Engineer: The site on this bacterial mRNA interferase mixes hydrophobic patches with charged side chains and exposed backbone. How does a 74-residue minibinder cover the greasy parts while satisfying the polar ones?

The target is: MVLSKMLNKGDICLVNFNPAKKDEIGKLRPAIILSDNQDSTIFATVVVVPLSSLVIEDNQPYRYFISKRQALEKDSDACIYEIRSLSKSRVGDKIGSVTSSELEDIRQALCDLL

The starting binder is: SSEESYKKLVEEGKITEKEAYDLQYGGLLDEVNKRREKNGEKFTEEDKELIKKYLEFIVENDPEAREMLKKILS

Computed backbone of the complex, before any changes:
Amino acid sequence: MVLSKMLNKGDICLVNFNPAKKDEIGKLRPAIILSDNQDSTIFATVVVVPLSSLVIEDNQPYRYFISKRQALEKDSDACIYEIRSLSKSRVGDKIGSVTSSELEDIRQALCDLL
Amino acid sequence: SSEESYKKLVEEGKITEKEAYDLQYGGLLDEVNKRREKNGEKFTEEDKELIKKYLEFIVENDPEAREMLKKILS
């Protein structure tokens, strides 16, 4: 059951952003988990920020740079403006994590957009 | 408009409000992404307005996301 998977704030996971058809291989994109709900029985959704391997300099607060790390093979931008709430069942493997400092920078970028 | 079309489908019971939300604003985000990813171009004022509208819609219409965002922003 997918709900047994533990998700932690700051994890970078592969996420299926294609809600249209069950029988299609989804568009898997890396995304940062921003919500810290570790009790999957209370909430069925999670807040994520997708990454893009197209890096655009000086585009804050819309994008935040995330260097390649672990299984994230390319330098990327966190696309703050694409923040989404989606079902935990769409979240796949963990491929890395962001630091506490990076989380705070992302939080500030969200504040600036809202 | 697309907004009116999805609202009508919700009223007819053919899709949920969440499904209508996903369809409407997913299309707007796809448009912004296409324009930015092609040449690494900075956001225009028109793009910024679309992004702001999308974020406001999330905050106003998705109670679980709103609650989680409050925690994130605190």

Analyst: All structures and binding effects here come from computation, not measurement. Each round makes substitutions in the current lead, the best binder so far.

Engineer: Round one changes Glu37 to Asn, Glu41 to Val and Lys48 to Tyr. The originals respectively rest on target Leu54, graze Ile56 and lie against Tyr62. Is the predicted effect enhancing, neutral or detrimental?

Analyst: Detrimental. No reliable pose emerges, so contacts cannot single out a cause.

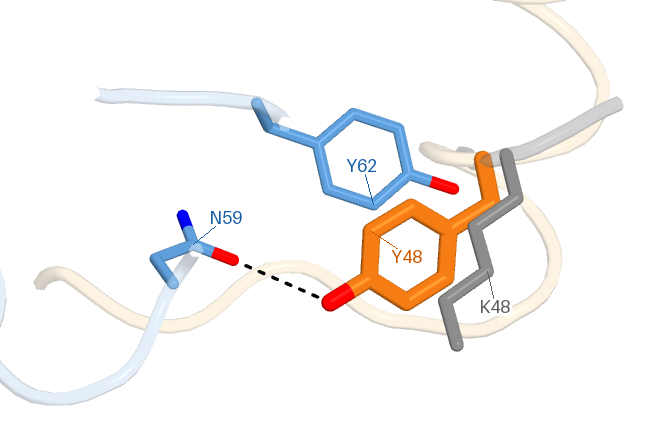
Lys48 to Tyr near target Asn59 and Tyr62, with the old side chain gray, the new orange and target residues blue. These views use one predicted model apiece and draw its polar contacts as dashes; the description keeps to bonds found in a majority of the models.

Engineer: Next come Asn33 to Ser, Glu41 to Asp and Ile58 to Leu. Asn33 hydrogen-bonds to target Tyr81 and Glu82, Glu41 grazes target Ile56, and Ile58 has no lasting contact. Gain or loss?

Analyst: A predicted gain, and this becomes the current lead. Ser33 keeps both bonds, Asp41 sits free, and Leu58 brushes target Ile83 and Ser85. Binder Glu37 gains bonds to target Ser52 and Arg63, perhaps outweighing a new repulsion between binder Asp30 and target Glu82.

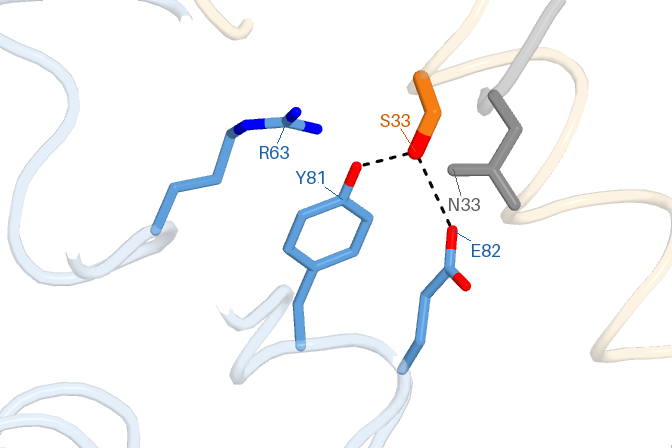
Asn33 to Ser beside target Arg63, Tyr81 and Glu82.

Engineer: In helix 2, what is expected of Glu19 to Gln with Asp22 to Met? Only Asp22 reaches the target, brushing Ser85.

Analyst: They are expected to diminish binding. Neither new residue holds a contact, and binder Lys18 and Tyr54 lose hydrogen bonds to the target backbone, suggesting an indirect cost.

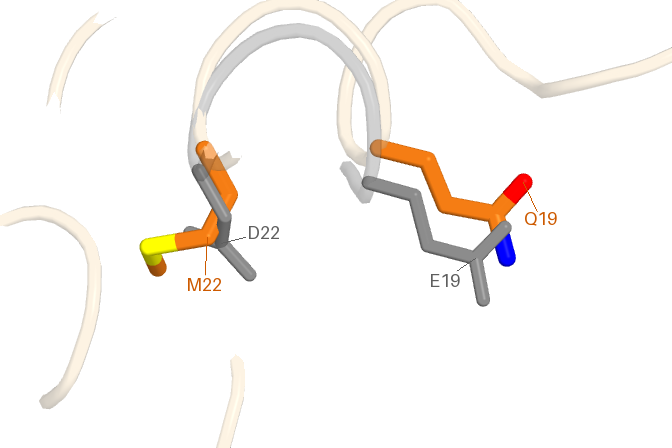
Asp22 to Met and Glu19 to Gln, with the old binder overlaid on the new pose and no target residue nearby.

Engineer: Take Ser33 to Phe with Tyr54 to Arg. Ser33 bonds to target Tyr81 and Glu82, while Tyr54 rests on target Ile83 and bonds to its backbone. Is binding lost, preserved or gained?

Analyst: Predicted binding declines sharply, with no dependable pose. Phenylalanine may crowd a polar spot, or arginine may replace the aromatic ring poorly.

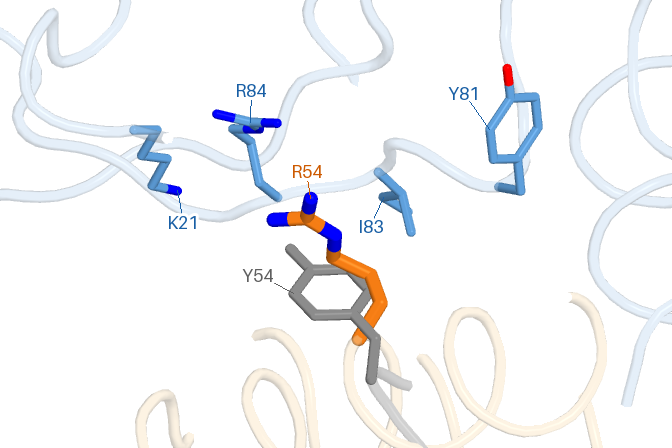
Tyr54 to Arg near target Lys21, Tyr81, Ile83 and Arg84.

Engineer: In helix 5, Leu69 skims target Val47, Ile83 and Leu110. Binder Leu73 lies against target Leu110, Cys111 and Leu114, its backbone bonding to Arg107. Could Leu69 to Ala with Leu73 to Val change the hold?

Analyst: The modelled hold is far looser, and the pose uncertain. Smaller side chains probably leave this hydrophobic patch underfilled.

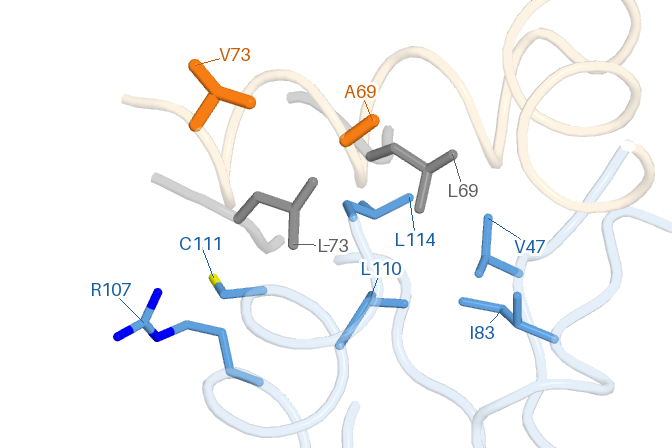
Leu73 to Val and Leu69 to Ala, overlaid on the earlier pose, near target Val47, Ile83, Leu110 and Leu114.

Engineer: How would you classify Leu28 to Ser with Phe43 to Tyr? Leu28 has no stable contact, and the binder's Phe43, in a loop, nestles against target Tyr62 and Tyr81.

Analyst: Enhancing, by prediction, so both carry forward. Tyr43 keeps those aromatic partners and hydrogen-bonds to target Glu82, plausibly through its added hydroxyl. The pose also shifts, bonding the backbone of binder Tyr25 and Gly26 to target Arg84, and neither substitution can take sole credit.

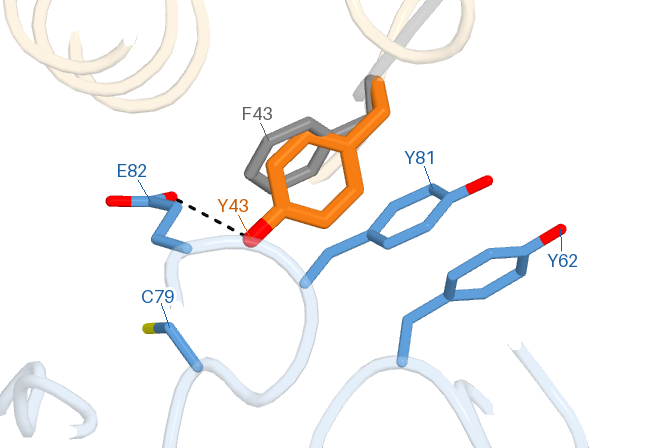
Phe43 to Tyr near target Tyr62, Tyr81 and Glu82, with the old binder overlaid on the new pose.

Engineer: Is Ser5 to Ala with Asp30 to Glu a gain or a loss? Ser5 holds no contact, while Asp30 in helix 3 forms a salt bridge with target Arg84.

Analyst: Seemingly a gain in computed binding, and the pair joins the current lead. Glu30 bridges target Arg29 as well as Arg84 and rests on Phe17, while Ala5 stays free. Glutamate's longer reach is a likely reason, though binder Glu3 also gains a salt bridge with target Arg90.

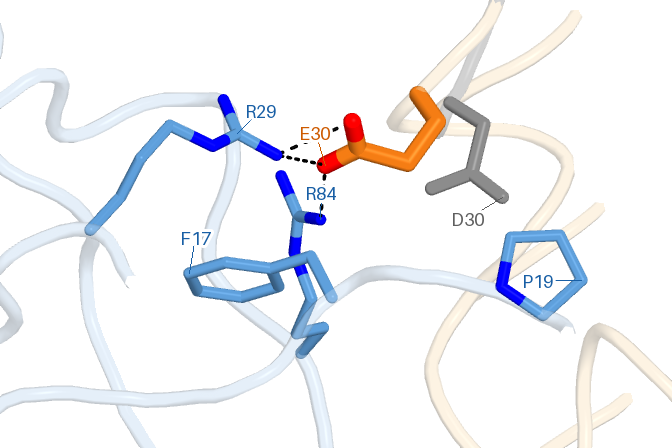
Asp30 to Glu near target Phe17, Pro19, Arg29 and Arg84.

Engineer: Met68 in helix 5 fits among target Ser35, Asp39, Phe43, Thr45, Val46 and Val47. What is the expected effect of Met68 to Ile?

Analyst: Diminished binding is expected. Ile68 loses target Val46 and the pose moves. A shorter, branched side chain probably cannot reach as deep as flexible methionine.

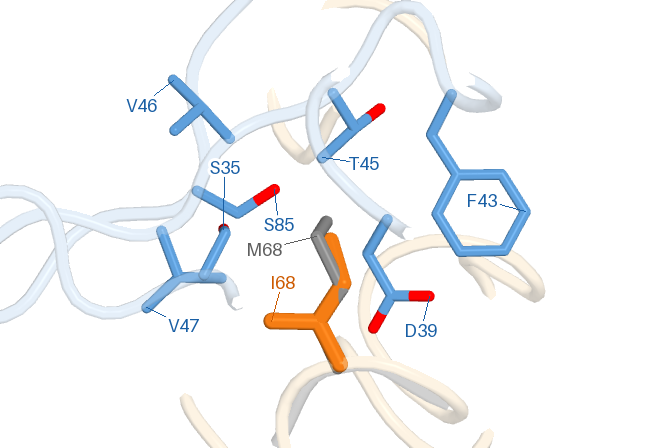
Met68 to Ile near target Phe43, Thr45, Val46 and Val47.

Engineer: Gly40 sits in a binder loop without a lasting contact. Is binding lost or gained with Gly40 to Lys?

Analyst: Modelled binding declines. Lys40 finds no partner, the pose shifts, and binder Gln24 loses its backbone bond to target Ser87. The loop may need glycine's flexibility.

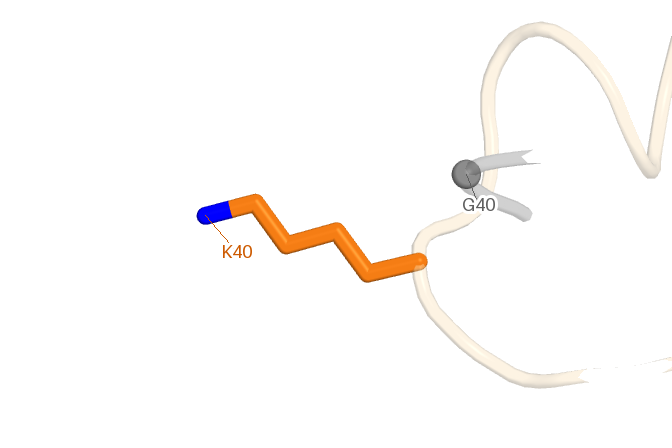
Gly40 to Lys, with the old binder overlaid on the new pose and no target residue nearby.

Engineer: Would Tyr21 to Glu with Met68 to Ile tighten or loosen the hold? Tyr21 has no regular target partner, and Met68 fills its pocket around target Val46.

Analyst: The predicted hold is much looser. Glu21 stays free, Ile68 misses target Val46, and binder Glu30 loses target Phe17 and Arg29. The drop exceeds that for Ile68 alone, suggesting Glu21 adds a cost.

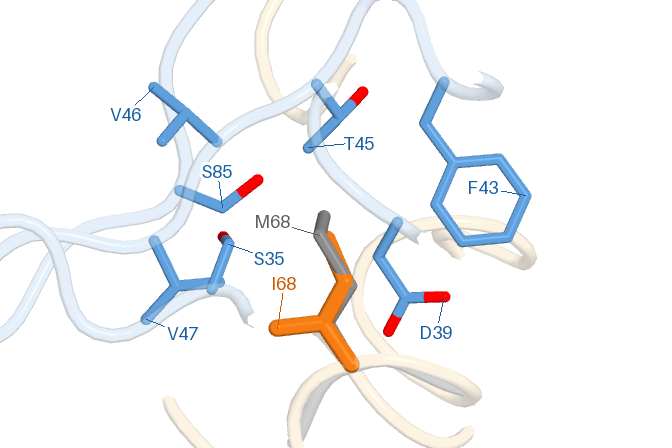
Met68 to Ile beside target Ser35, Asp39 and Val46.

Engineer: Classify Phe57 to Tyr with Val59 to Thr. Both sit in helix 4 without steadily touching the target.

Analyst: Detrimental, as computed. Neither replacement engages the target, but the pose moves and binder Glu3 loses target Arg90. Added polarity may disturb the binder's own packing.

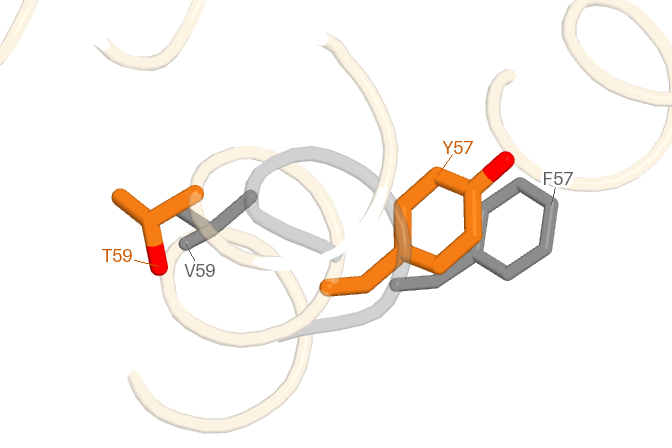
Phe57 to Tyr and Val59 to Thr, with no target residue close enough to draw.

Engineer: Now combine Gly40 to Lys, Glu60 to Lys and Met68 to Ile. Only Met68, in its pocket, engages the target. Gain or loss?

Analyst: A predicted loss. In a shifted pose, Lys40 grazes target Ile56, Lys60 finds nothing, and Ile68 lacks target Val46. Two of these are unfavorable alone, so Lys60's role is unclear.

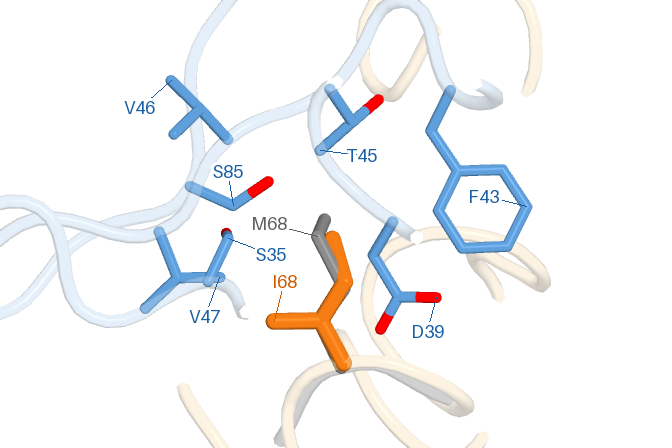
Met68 to Ile near target Asp39, Phe43 and Val46.

Engineer: What is expected of Val59 to Thr alone, at that position off the interface?

Analyst: It is expected to diminish binding greatly. Thr59 makes no lasting contact, yet binder Leu29 leaves target Glu82 and Arg84. Threonine is about valine's size, so its polarity may unsettle the fold. The contacts do not explain the milder loss alongside Tyr57.

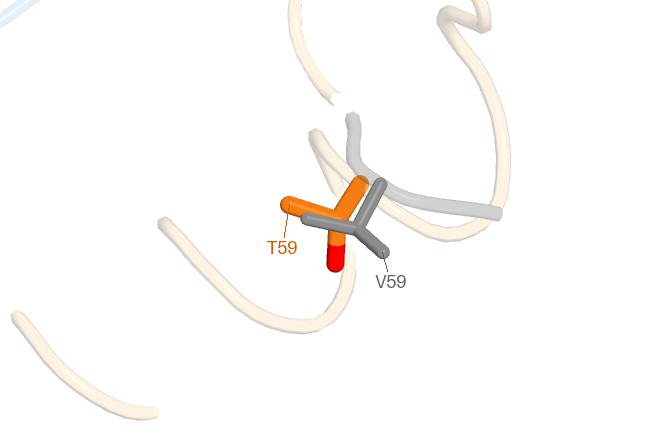
Val59 to Thr, with no target residue nearby.

Engineer: Is binding lost or gained with just Gly40 to Lys and Met68 to Ile, the free loop residue and the pocket residue?

Analyst: Computed binding declines, as with each separately. Lys40 has no partner and Ile68 again falls short of target Val46, so neither seems to rescue the other.

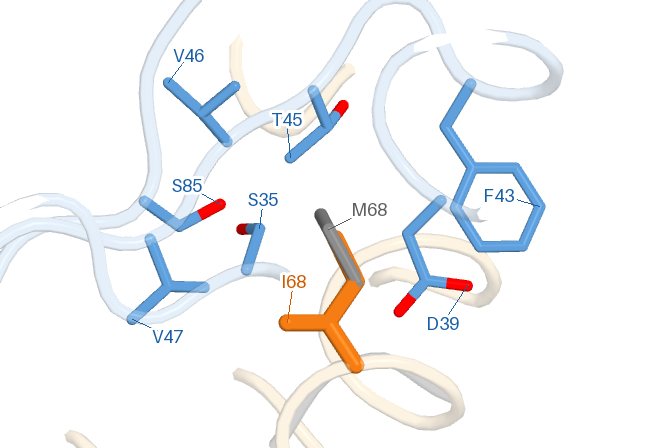
Met68 to Ile beside target Thr45, Val46 and Val47.

Engineer: Could Glu49 to Lys with Met68 to Ile alter the hold? Glu49 in helix 4 has no target partner, unlike Met68 in its pocket.

Analyst: The modelled hold is looser. Lys49 gains no contact and target Val46 is again lost, so Ile68 could be explanation enough.

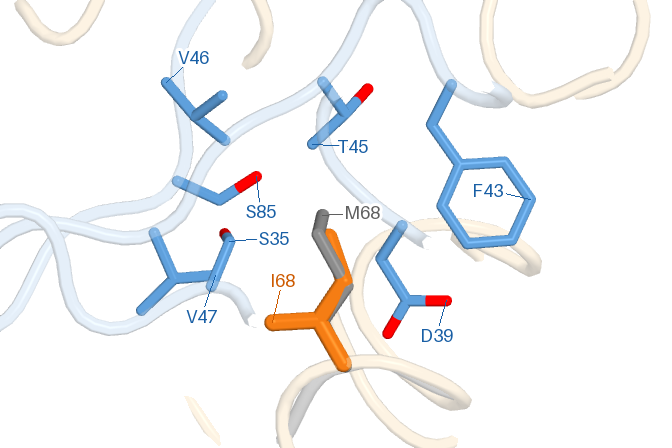
Met68 to Ile near target Ser35, Phe43 and Val46.

Engineer: Classify Tyr21 to Glu by itself, in helix 2, where the tyrosine holds no target contact.

Analyst: Strongly detrimental, by prediction. Glu21 holds none either, but binder Glu3 and Gln24 lose their bonds to target Arg90 and Ser87. The ring may brace this end of the binder.

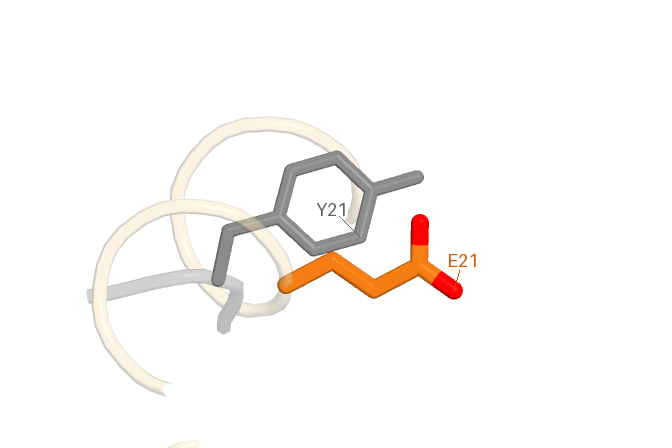
Tyr21 to Glu, with the old binder overlaid on the new pose and no target residue nearby.

Engineer: Consider Glu64 to His with Lys71 to Tyr in helix 5. Glu64 rests on target Phe43 and hydrogen-bonds to Ala44 and Thr45, while Lys71 forms salt bridges with target Asp36 and Asp39. Gain or loss?

Analyst: A large predicted loss, without a trustworthy pose. Removing both charges probably strips the helix of its polar anchors, though their shares are unknown.

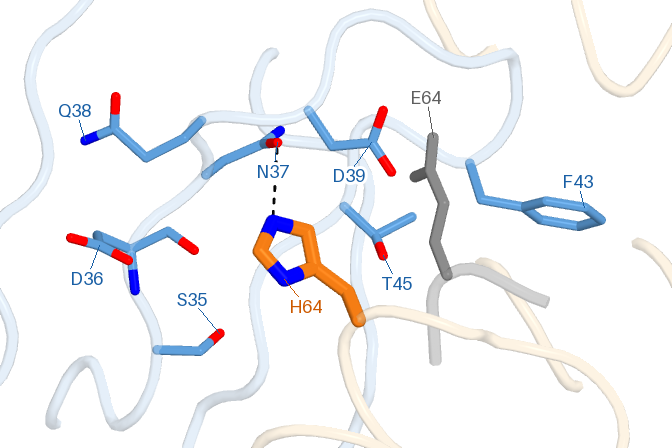
Glu64 to His near target Asp36, Asp39, Phe43 and Thr45.

Engineer: Gln24 in helix 2 bonds backbone to backbone with target Ser87. What is expected of Gln24 to Ala?

Analyst: It is expected to enhance binding, and joins the current lead. Ala24 keeps that bond, which needs no side chain, and binder Glu3 now touches and hydrogen-bonds to target Ser87. Small, helix-favoring alanine may let this region settle closer.

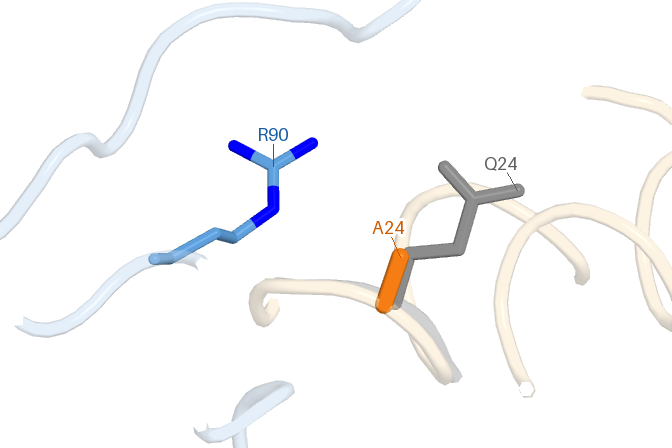
Gln24 to Ala near target Arg90.

Engineer: Would Leu29 to Ala, Tyr43 to Phe and Met68 to Ile tighten or loosen the hold? Leu29 lies on target Glu82 and Arg84, Tyr43 meets target Tyr62, Tyr81 and Glu82, and Met68 fills its pocket.

Analyst: The predicted hold is far looser, in a shifted pose. Ala29 trades target Arg84 for Tyr81. Binder Phe43 picks up target Asn59 and Arg63 but loses the Glu82 bond, and Ile68 keeps only target Asp39, Phe43 and Val47. These costs probably accumulate.

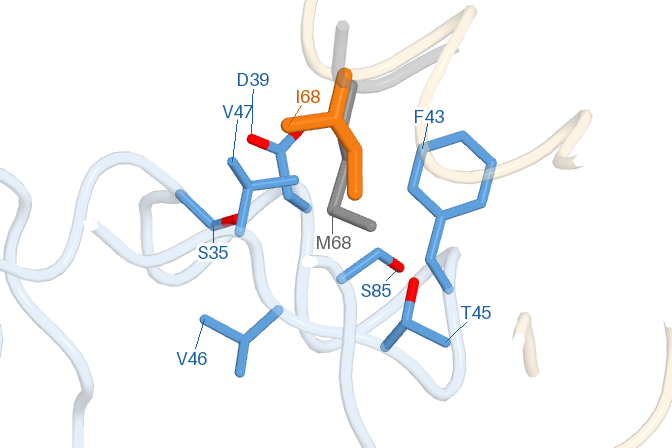
Met68 to Ile among target Ser35, Asp39, Phe43, Thr45, Val46 and Val47.

Engineer: Which design is best overall?

Analyst: The one from the Gln24 to Ala round, predicted to bind far better than the start, with a confidently modelled interface. It carries Ala5, Ala24, Ser28, Glu30, Ser33, Asp41, Tyr43 and Leu58.

Its sequence is: SSEEAYKKLVEEGKITEKEAYDLAYGGSLEEVSKRREKNGDKYTEEDKELIKKYLEFLVENDPEAREMLKKILS

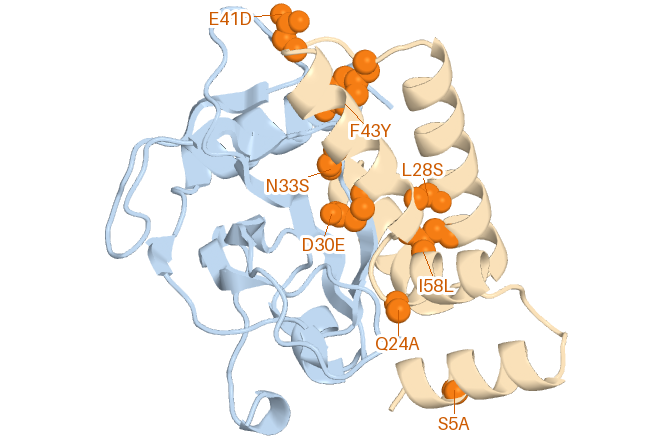
The final complex, with the target pale blue, the binder pale orange and side chains that differ from the start as orange spheres.

Engineer: What does this target want from a binder?

Analyst: The predictions favor long, flexible methionine at binder position 68, reaching target Val46, and full-sized leucines at 69 and 73 over target Val47, Ile83, Leu110 and Leu114. Around that hydrophobic patch they favor matched polar groups: Glu64 for target Thr45, Lys71 for target Asp36 and Asp39, Glu30 for target Arg29 and Arg84, and Ser33 and Tyr43 for target Glu82. Binder Tyr54 and a small Ala24 bond to the target backbone. Many of these preferences rest on grouped substitutions.

They disfavor isoleucine at 68, trimming the helix 5 leucines together, and removing that helix's two charged anchors. Away from the interface, they favor keeping binder Tyr21, Gly40 and Val59, which probably hold the contact residues in position.